Substitutions in a minibinder against a DUF1934 domain-containing protein

The target was a DUF1934 domain-containing protein from Bacillaceae: MRKHVEGEKIPINISFRSEIHHEGEKEVISFQTEGHYYIKGNQMFIVFTEEQPSVGTVNVIYKLSDQEAWVSRAGAIKMRQTYRLGEQTAGIYENELGTFQLTIETNKMTLMKDDINKRGSFQMEYELTVHGQSAGTYFITLHYEEVSSI

The starting minibinder was: MRVLARARYSDGSVLTVYKDPPFRNAILVILYDRDGNMTLPYVGVKQEVTEETVRRYIRRAEEVARERGLKSGRRLELRPELLD

This is the structural model for those sequences.
């Protein structure tokens, strides 16, 4: 039985899904990637990369607790956003065209860890406004499984 | 490429249709007036990024801009990065 070690990086496979509802239309984006997680205090950190066709690699960090998530994306674009269950939060997004004000209302957030089966999930539902313009309702699911040794 | 199209107008304003990677499906239709002031008349969520989708988003943004009094020119040029 392996002892839990604070800060130990554990390799994982990640399945990500984002479902977006906007103006009566639905879009779904999904991808699979590799990364790692570690635990520090009461927070779980999930670290991975995203490949985006016109941008390349984006480095992503999710910092998760029971009712709060902090997400950082770094690359050709920069974004940092806090999500708090039952709250409206403000953020910014910067790209080559300018800086855009974000407003997020987080309606659902669930983190489930299954240490026995070496997997888990993070889910949230939020409404996004970009620079005063509604950008839809987002349903995020991130599933992870620890990479088998050997 | 993140810029999908640009449209220029007789009043010197420019609409830029921009795919927003951080939100993966967001399409920003950004209006710059002749003085460089930026507004965001439309945000789309792509169902499929096609020439028709881009043209639809431009039309929607033009309608919103007119309603708000932000643009008063006719379209002079549409330069599609995706529409070729």
């Amino acid at each position: 039985m392996r002892k839990h070690v604070e800060g130990e990086k554990i390799p994982i496979n990640i399945s990500f899904r984002s479902e977006i509802h906007h103006e009566g239309e639905k879009e779904v984006i999904s991808f699979q990637t590799e990364g790692h997680y570690y635990i520090k205090g009461n927070q779980m950190f999930i670290v991975f990369t995203e490949e985006q066709p016109s941008v390349g690699t984006v480095n992503v960090i999710y910092k998760l607790s029971d009712q709060e998530a902090w997400v950082s994306r770094a690359g050709a674009i920069k974004m940092r956003q806090t999500y708090r269950l039952g709250e409206q939060t403000a953020g910014i997004y910067e790209n080559e065209l300018g800086t855009f004000q974000l407003t997020i209302e987080t309606n659902k957030m669930t983190l489930m860890k299954d240490d026995i089966n070496k997997r888990g999930s993070f889910q949230m539902e939020y409404e996004l406004t970009v620079h005063g313009q509604s950008a839809g309702t987002y349903f995020i699911t991130l599933h992870y499984e620890e990479v088998s040794s050997i | 490429m993140r810029v999908l199209a640009r449209a220029r107008y007789s009043d010197g304003s420019v609409l830029t249709v921009y795919k927003d990677p951080p939100f993966r499906n967001a399409i920003l239709v950004i209006l710059y007036d002749r003085d460089g002031n930026m507004t965001l008349p439309y945000v789309g969520v792509k169902q499929e990024v096609t020439e028709e989708t881009v043209r639809r988003y431009i039309r929607r943004a033009e309608e919103v801009a007119r309603e708000r009094g932000l643009k008063s020119g006719r379209r002079l040029e549409l330069r599609p990065e995706l529409l070729d």

Nothing was measured experimentally; all structures and binding effects are computational predictions.

Step 1 made R2N/Q47E, which ranked far worse than the starting sequence. Binder R2, on the first strand, had rested against target V55, and loop residue Q47 had formed a backbone hydrogen bond to target E27. The variant could not be placed reliably on the target. A glutamate beside target E27 may have been repelled, but neither substitution was tested alone.

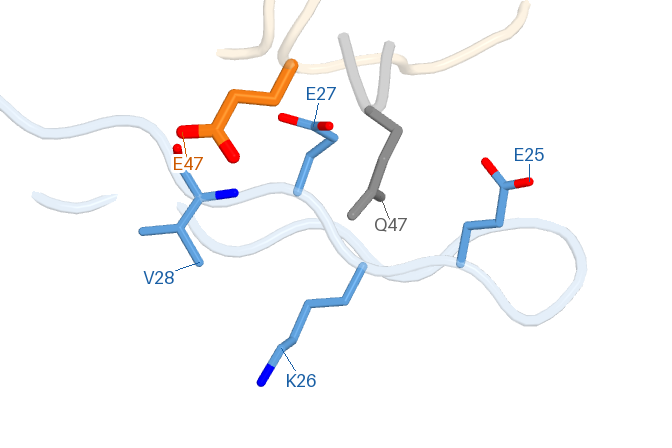
Q47E near target E25, K26 and E27, with the variant overlaid on the earlier pose, the old side chain in gray, the new one in orange and target residues in blue. Only one of the repeated predictions is pictured each time, with dashes for its possible hydrogen bonds; the discussion ignores those that don't recur across predictions.

In step 2, P41E/Y42R was predicted to bind much more weakly. Binder P41, in a loop, had only grazed target Q133, while Y42 on the fifth strand had lain against target E23 and hydrogen-bonded to it. Arginine could in principle pair with that glutamate, but no dependable binding arrangement emerged. Losing either the tyrosine contact or the stiffness of proline could have been responsible.

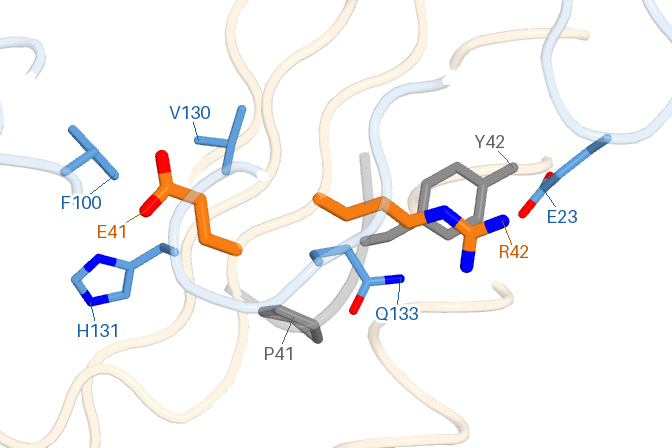
P41E/Y42R overlaid on the earlier pose, near target E23, H131 and Q133.

Step 3 combined Y18H/V43H/K46R and was far less likely to bind, by the model. On the binder's second strand, Y18 had contacted target E96 and L97, hydrogen-bonding to the former. V43, on the fifth strand, had made a backbone hydrogen bond to target H22 and fitted against Q133 and A135, while loop residue K46 had just brushed target E27. The variant's position was uncertain, though histidine may have been too bulky for the valine's site.

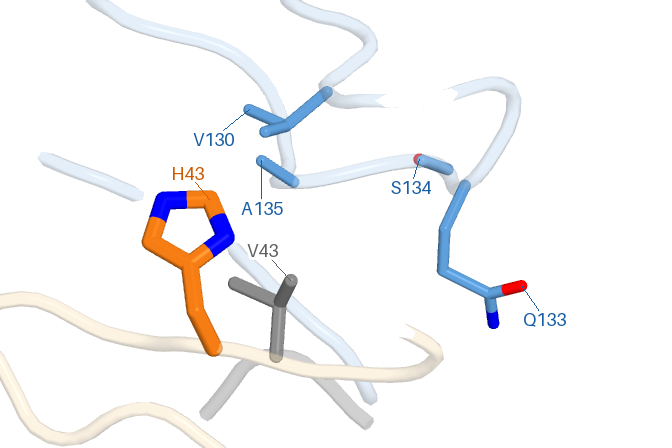
V43H beside target V130, Q133 and A135.

R2K/Y42N/V43L, in step 4, ranked worse. Lysine kept the positive charge at the position facing target V55, asparagine removed the ring that had met target E23, and leucine lengthened the side chain facing target Q133 and A135. With no trustworthy model of the complex, the cause remained open. Leucine favors strands less than valine does, which may have contributed.

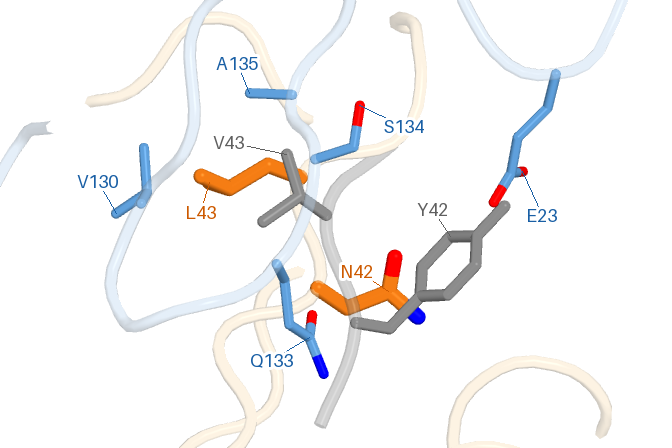
V43L and Y42N with target E23, Q133 and A135.

Step 5 tested V43G alone, and it was predicted to diminish binding. Glycine can still form backbone hydrogen bonds such as the one to target H22, but it has no side chain to set against target Q133 and A135, and it makes a strand more flexible. The variant found no well-defined position, suggesting that valine supplied useful packing, backbone order or both.

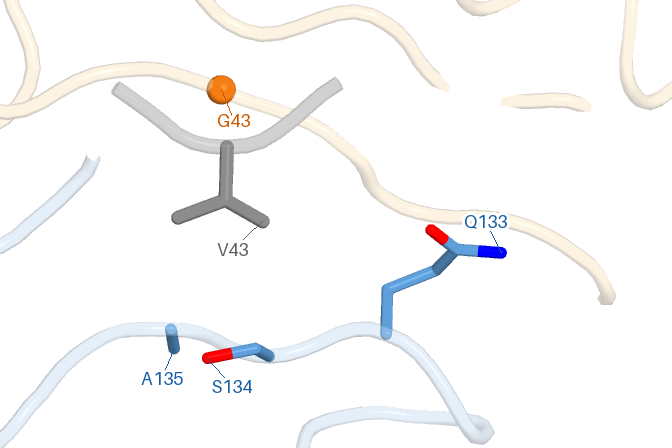
V43G next to target Q133, S134 and A135.

With R2V/V43D in step 6, the design ranked far worse. Valine shortened the binder side chain that had reached target V55, and aspartate put a charge where V43 had met target Q133 and A135. The new contacts could not be determined. Partly burying a carboxylate is usually costly and was a plausible cause, although R2V may have shared the blame.

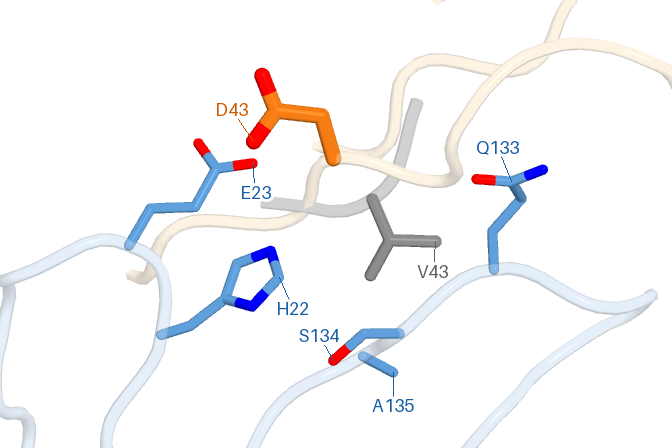
V43D among target H22, E23, Q133 and A135.

Step 7 introduced L40V, which was predicted to bind more tightly. In this binder loop, leucine had contacted target V130 and H131; valine kept H131 and met F100 in place of V130. The shorter, branched side chain may have fitted better beside the aromatic ring, and the gain came despite the loss of a hydrogen bond from binder Y32 to the backbone of target L97. This variant became the parent sequence for the next step.

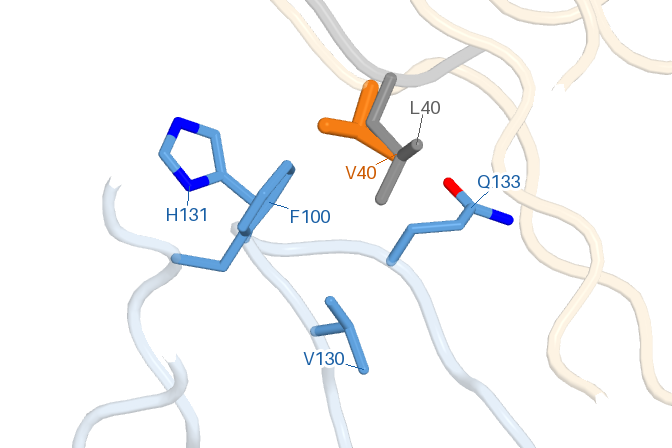
L40V with target F100, V130 and H131.

In step 8, Y18H ranked about the same as the parent sequence and was not kept. Tyrosine in the parent sequence and histidine in the variant both leaned on target L97, so either ring seemed adequate. This hinted that the other substitutions had caused the drop in step 3, although the background then was different.

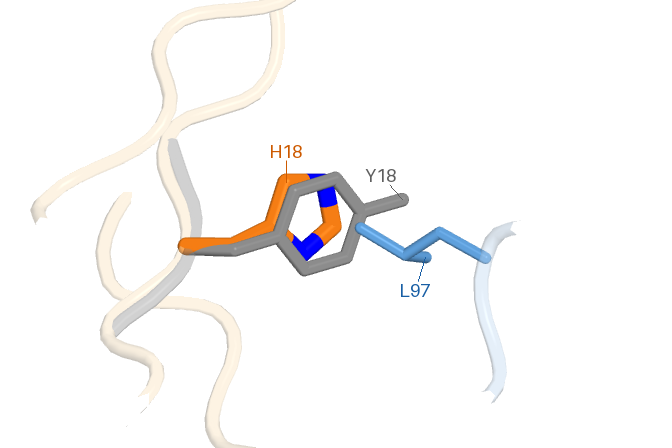
Y18H beside target L97.

Step 9 made two loop substitutions, P21E/N25P, which were predicted to boost binding. Binder P21 had rested on target V55, whereas E21 only skimmed target Q52, P53 and S54. Binder N25 had scarcely reached target I29, whereas P25 settled against target A135 and Y138. Elsewhere, binder V45 gained contact with target H22, Q47 packed against target E27, and K46 hydrogen-bonded to the backbone of target K26, although F23, R24 and V43 each lost some packing. Proline may have braced the loop while adding nonpolar contact, but its effect was not isolated. Both substitutions were carried forward.

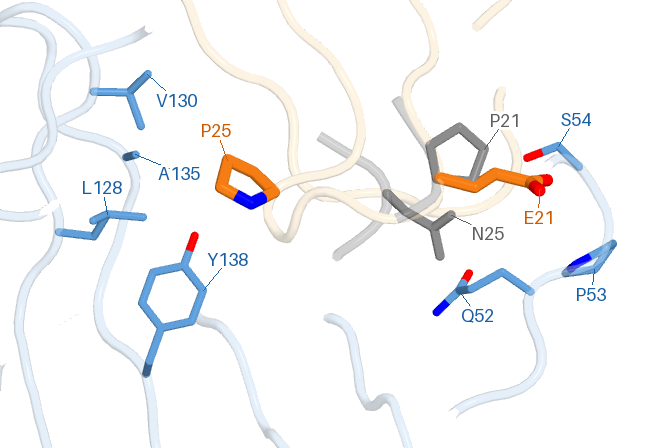
P21E/N25P with target Q52, P53, S54, A135 and Y138.

V45I, in step 10, was predicted to bind much more weakly than the parent sequence. The binder's loop valine had sat against target I20 and H22, and isoleucine kept both while also reaching E27. Binder K46 gained a salt bridge to target E25 but lost its bond to the backbone of target K26, and binder Y57 lost its hydrogen bond and packing with target E25. The extra methylene apparently disturbed the surrounding polar contacts, suggesting a site with little spare room.

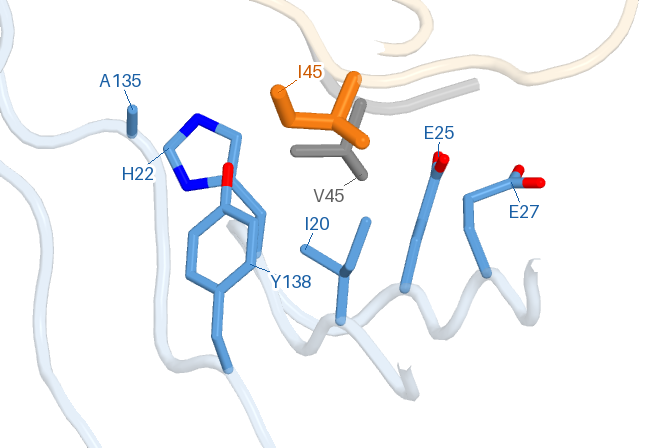
V45I among target I20, H22, E25 and E27.

Step 11 brought in D20S/P22Y/K46N, all in binder loops, and ranked far worse. D20 had hydrogen-bonded to target Y93 and N95, but serine hardly reached Y93. Tyrosine at position 22 lay against target R73 and I77, without proline's backbone hydrogen bond to R73 or its contact with V55. N46 made a backbone hydrogen bond to target E27 but gave up lysine's salt bridge to it and the bond to target K26. Any of these losses could have mattered.

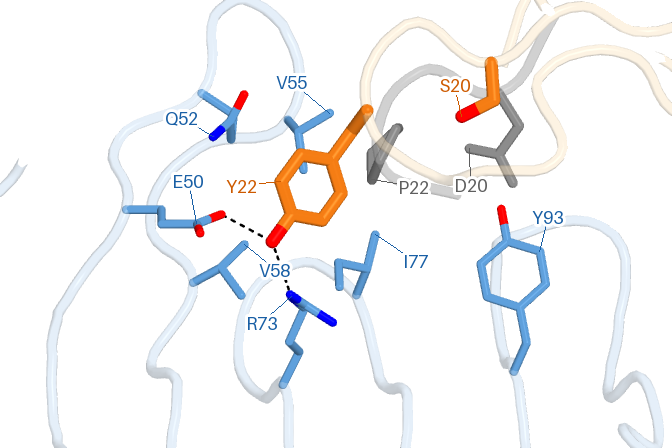
P22Y and D20S near target V55, R73, I77 and Y93.

In step 12, M38V made binding less likely, by the model. From the binder's fourth strand, methionine had stretched to target F100 and H131, while valine made only marginal contact with H131. Binder P25 also came away from target A135. Unlike position 40, this position seemed to need a long side chain to reach the same patch.

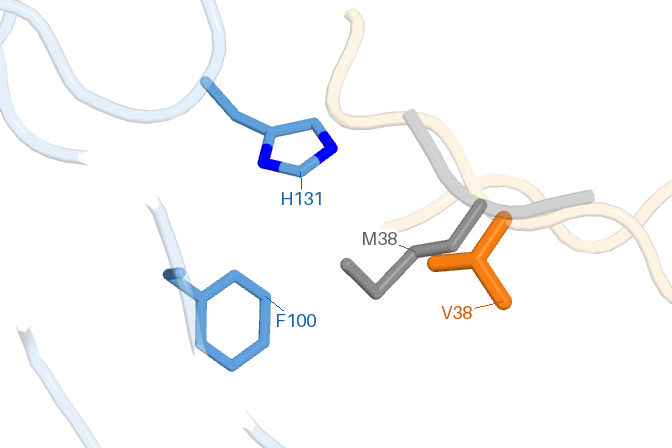
M38V facing target F100 and H131.

Step 13 tried M38S/V43I/Y57R, which was predicted to diminish binding greatly. Serine lost the methionine's contacts with target F100 and H131. Binder I43 kept the backbone hydrogen bond to target H22 and added contact with V130, and R57 on the first helix replaced tyrosine's hydrogen bond and packing at target E25 with a salt bridge. Binder Y42, K46 and Q47 also lost contacts. Shortening M38 probably contributed, given step 12, but need not explain the whole drop.

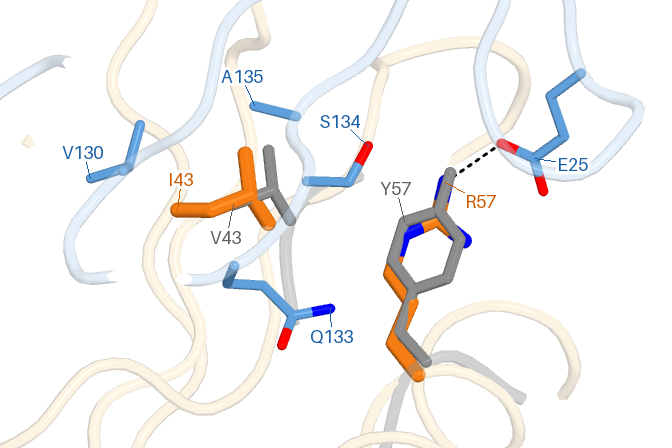
V43I and Y57R with target E25, V130 and A135.

E21D followed in step 14 and ranked worse. Binder E21 had made only light contact with the target; aspartate formed a salt bridge with target R73 but also came close to the like-charged E50. The binder shifted, with F23 meeting target F31, E50 and Q52, and P22 losing both target V55 and its backbone hydrogen bond to R73. The new salt bridge apparently did not make up for the repulsion and rearrangement.

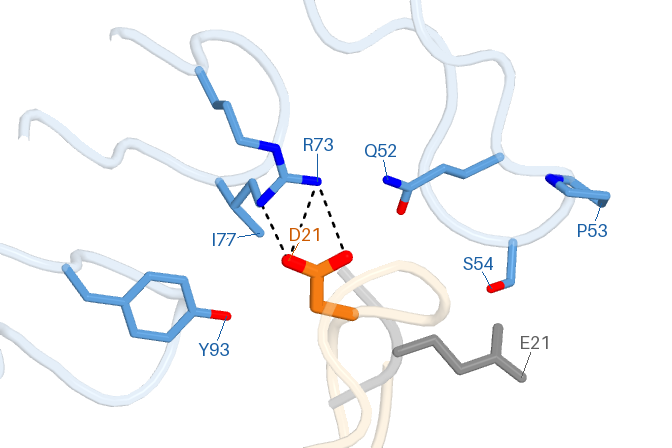
E21D near target Q52, S54 and R73.

Step 15 made P22A/F23A/K71R, all in loops, and the variant ranked better. Binder A22 kept the backbone hydrogen bond to target R73 and the contact with I77, exchanging V55 for A76, while binder E21 picked up target V55. F23 had packed against target Y93, L102 and V130, whereas A23 only grazed the target. Neither residue at binder position 71 made a stable contact. Smaller side chains may have let the loop seat more easily, but binder D20 and P25 lost contacts too, so the interface did not clearly explain the gain. All three substitutions entered the parent sequence.

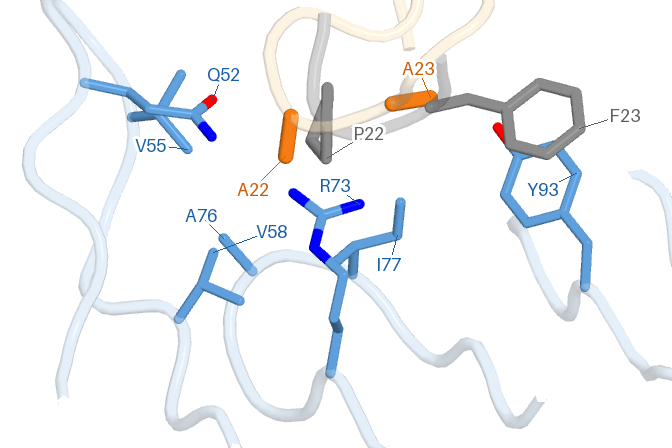
P22A/F23A with target R73, A76, I77 and Y93.

In step 16, I30A/V43A was predicted to bind more weakly. I30, on the binder's third strand, had touched target F100, which alanine could not reach. Binder A43 retained both the backbone hydrogen bond to target H22 and the contact with A135. This pointed to thinner coverage of target F100 as a cause, though the substitutions were not separated and binder M1 also lost its backbone hydrogen bond to target E96.

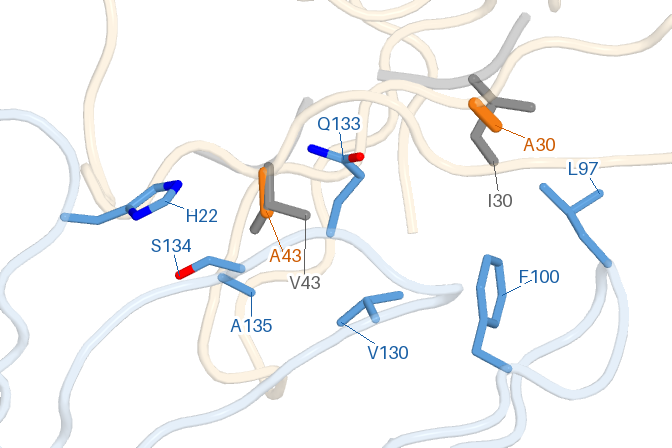
V43A and I30A with target H22, F100 and A135.

Step 17 combined V45A/Q47E/Y57L and was much less likely to bind, by the model. Binder A45 no longer reached target I20 and H22. E47 lost glutamine's backbone hydrogen bond to target E27 and its packing against E27 and I29, and L57 lost tyrosine's hold on target E25. As in step 1, Q47E may have been repelled by the acidic target strand, but all three substitutions removed contacts.

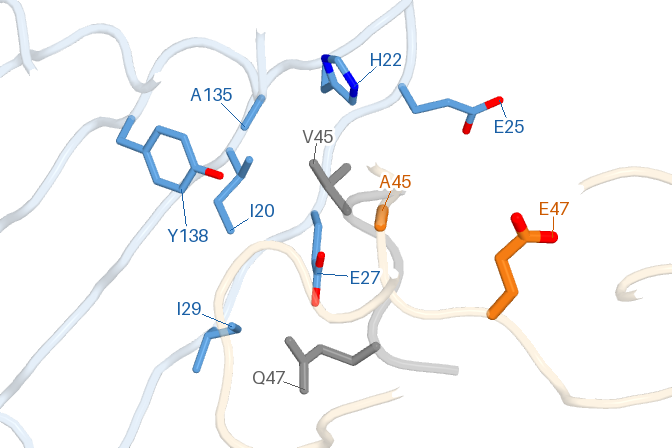
V45A and Q47E near target I20, H22, E27 and I29.

V40W/Y42K/R68E, in step 18, ranked far worse. Binder V40 had nestled against target F100, H131 and Q133, but tryptophan, perhaps too large for the space, only brushed Q133. K42 traded tyrosine's packing for a salt bridge with target E23, and E68 on the first helix lost arginine's hydrogen bond to target Q133. Binder M38 also left target H131, and V43 lost its backbone hydrogen bond to target H22, suggesting that the disruption spread to the adjoining strands.

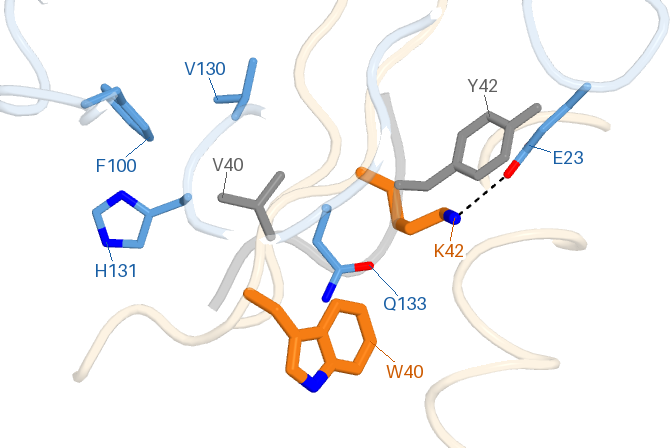
V40W and Y42K with target E23, F100, H131 and Q133.

The best design came from step 15, carried P21E/P22A/F23A/N25P/L40V/K71R, and ranked far better than the start, with a confidently predicted interface. Its sequence was: MRVLARARYSDGSVLTVYKDEAARPAILVILYDRDGNMTVPYVGVKQEVTEETVRRYIRRAEEVARERGLRSGRRLELRPELLD

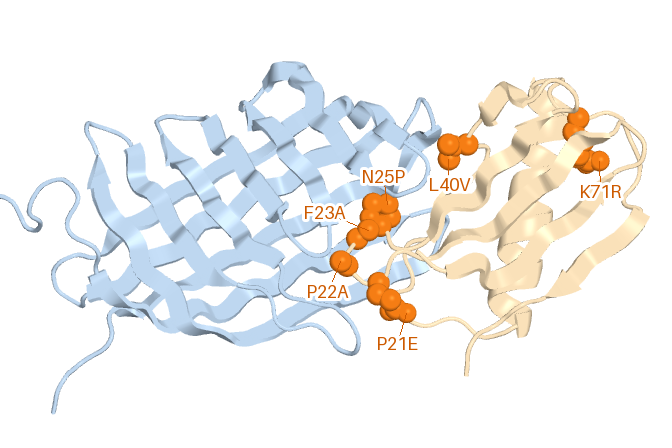
The final complex, with the target in pale blue, the binder in pale orange and side chains that differ from the start as orange spheres.

Overall, the predictions favored a binder that covered target F100 with nonpolar side chains from L28, I30, M38 and V40, with long methionine at position 38 and compact valine at 40. They also favored a close fit along the target strands from I20 to I29. There, binder V43 and Q47 made backbone hydrogen bonds, V45 fitted against target I20 and H22, and Y42, K46, Q47, R56, Y57 and R60 offered hydrogen-bonding, aromatic or positive groups to target E23, E25 and E27. Near target R73 and I77, the preferred binder loop combined E21, small residues at 22 and 23, and P25, while keeping the backbone hydrogen bond to target R73, the D20 bond to target Y93 and the R24 salt bridge to target E50. Binder position 18 accepted either tyrosine or histidine.

The predictions argued against shortening binder M38, enlarging V45, stripping the side chain from V43 or placing aspartate at position 21. Every other replacement of V43, and every change to Y42, K46, Q47 or Y57, also ranked worse, though these appeared only in combinations. Several lower-ranked variants gained a salt bridge, so the predictions favored preserving close packing and backbone hydrogen bonds over adding charge pairs at their expense.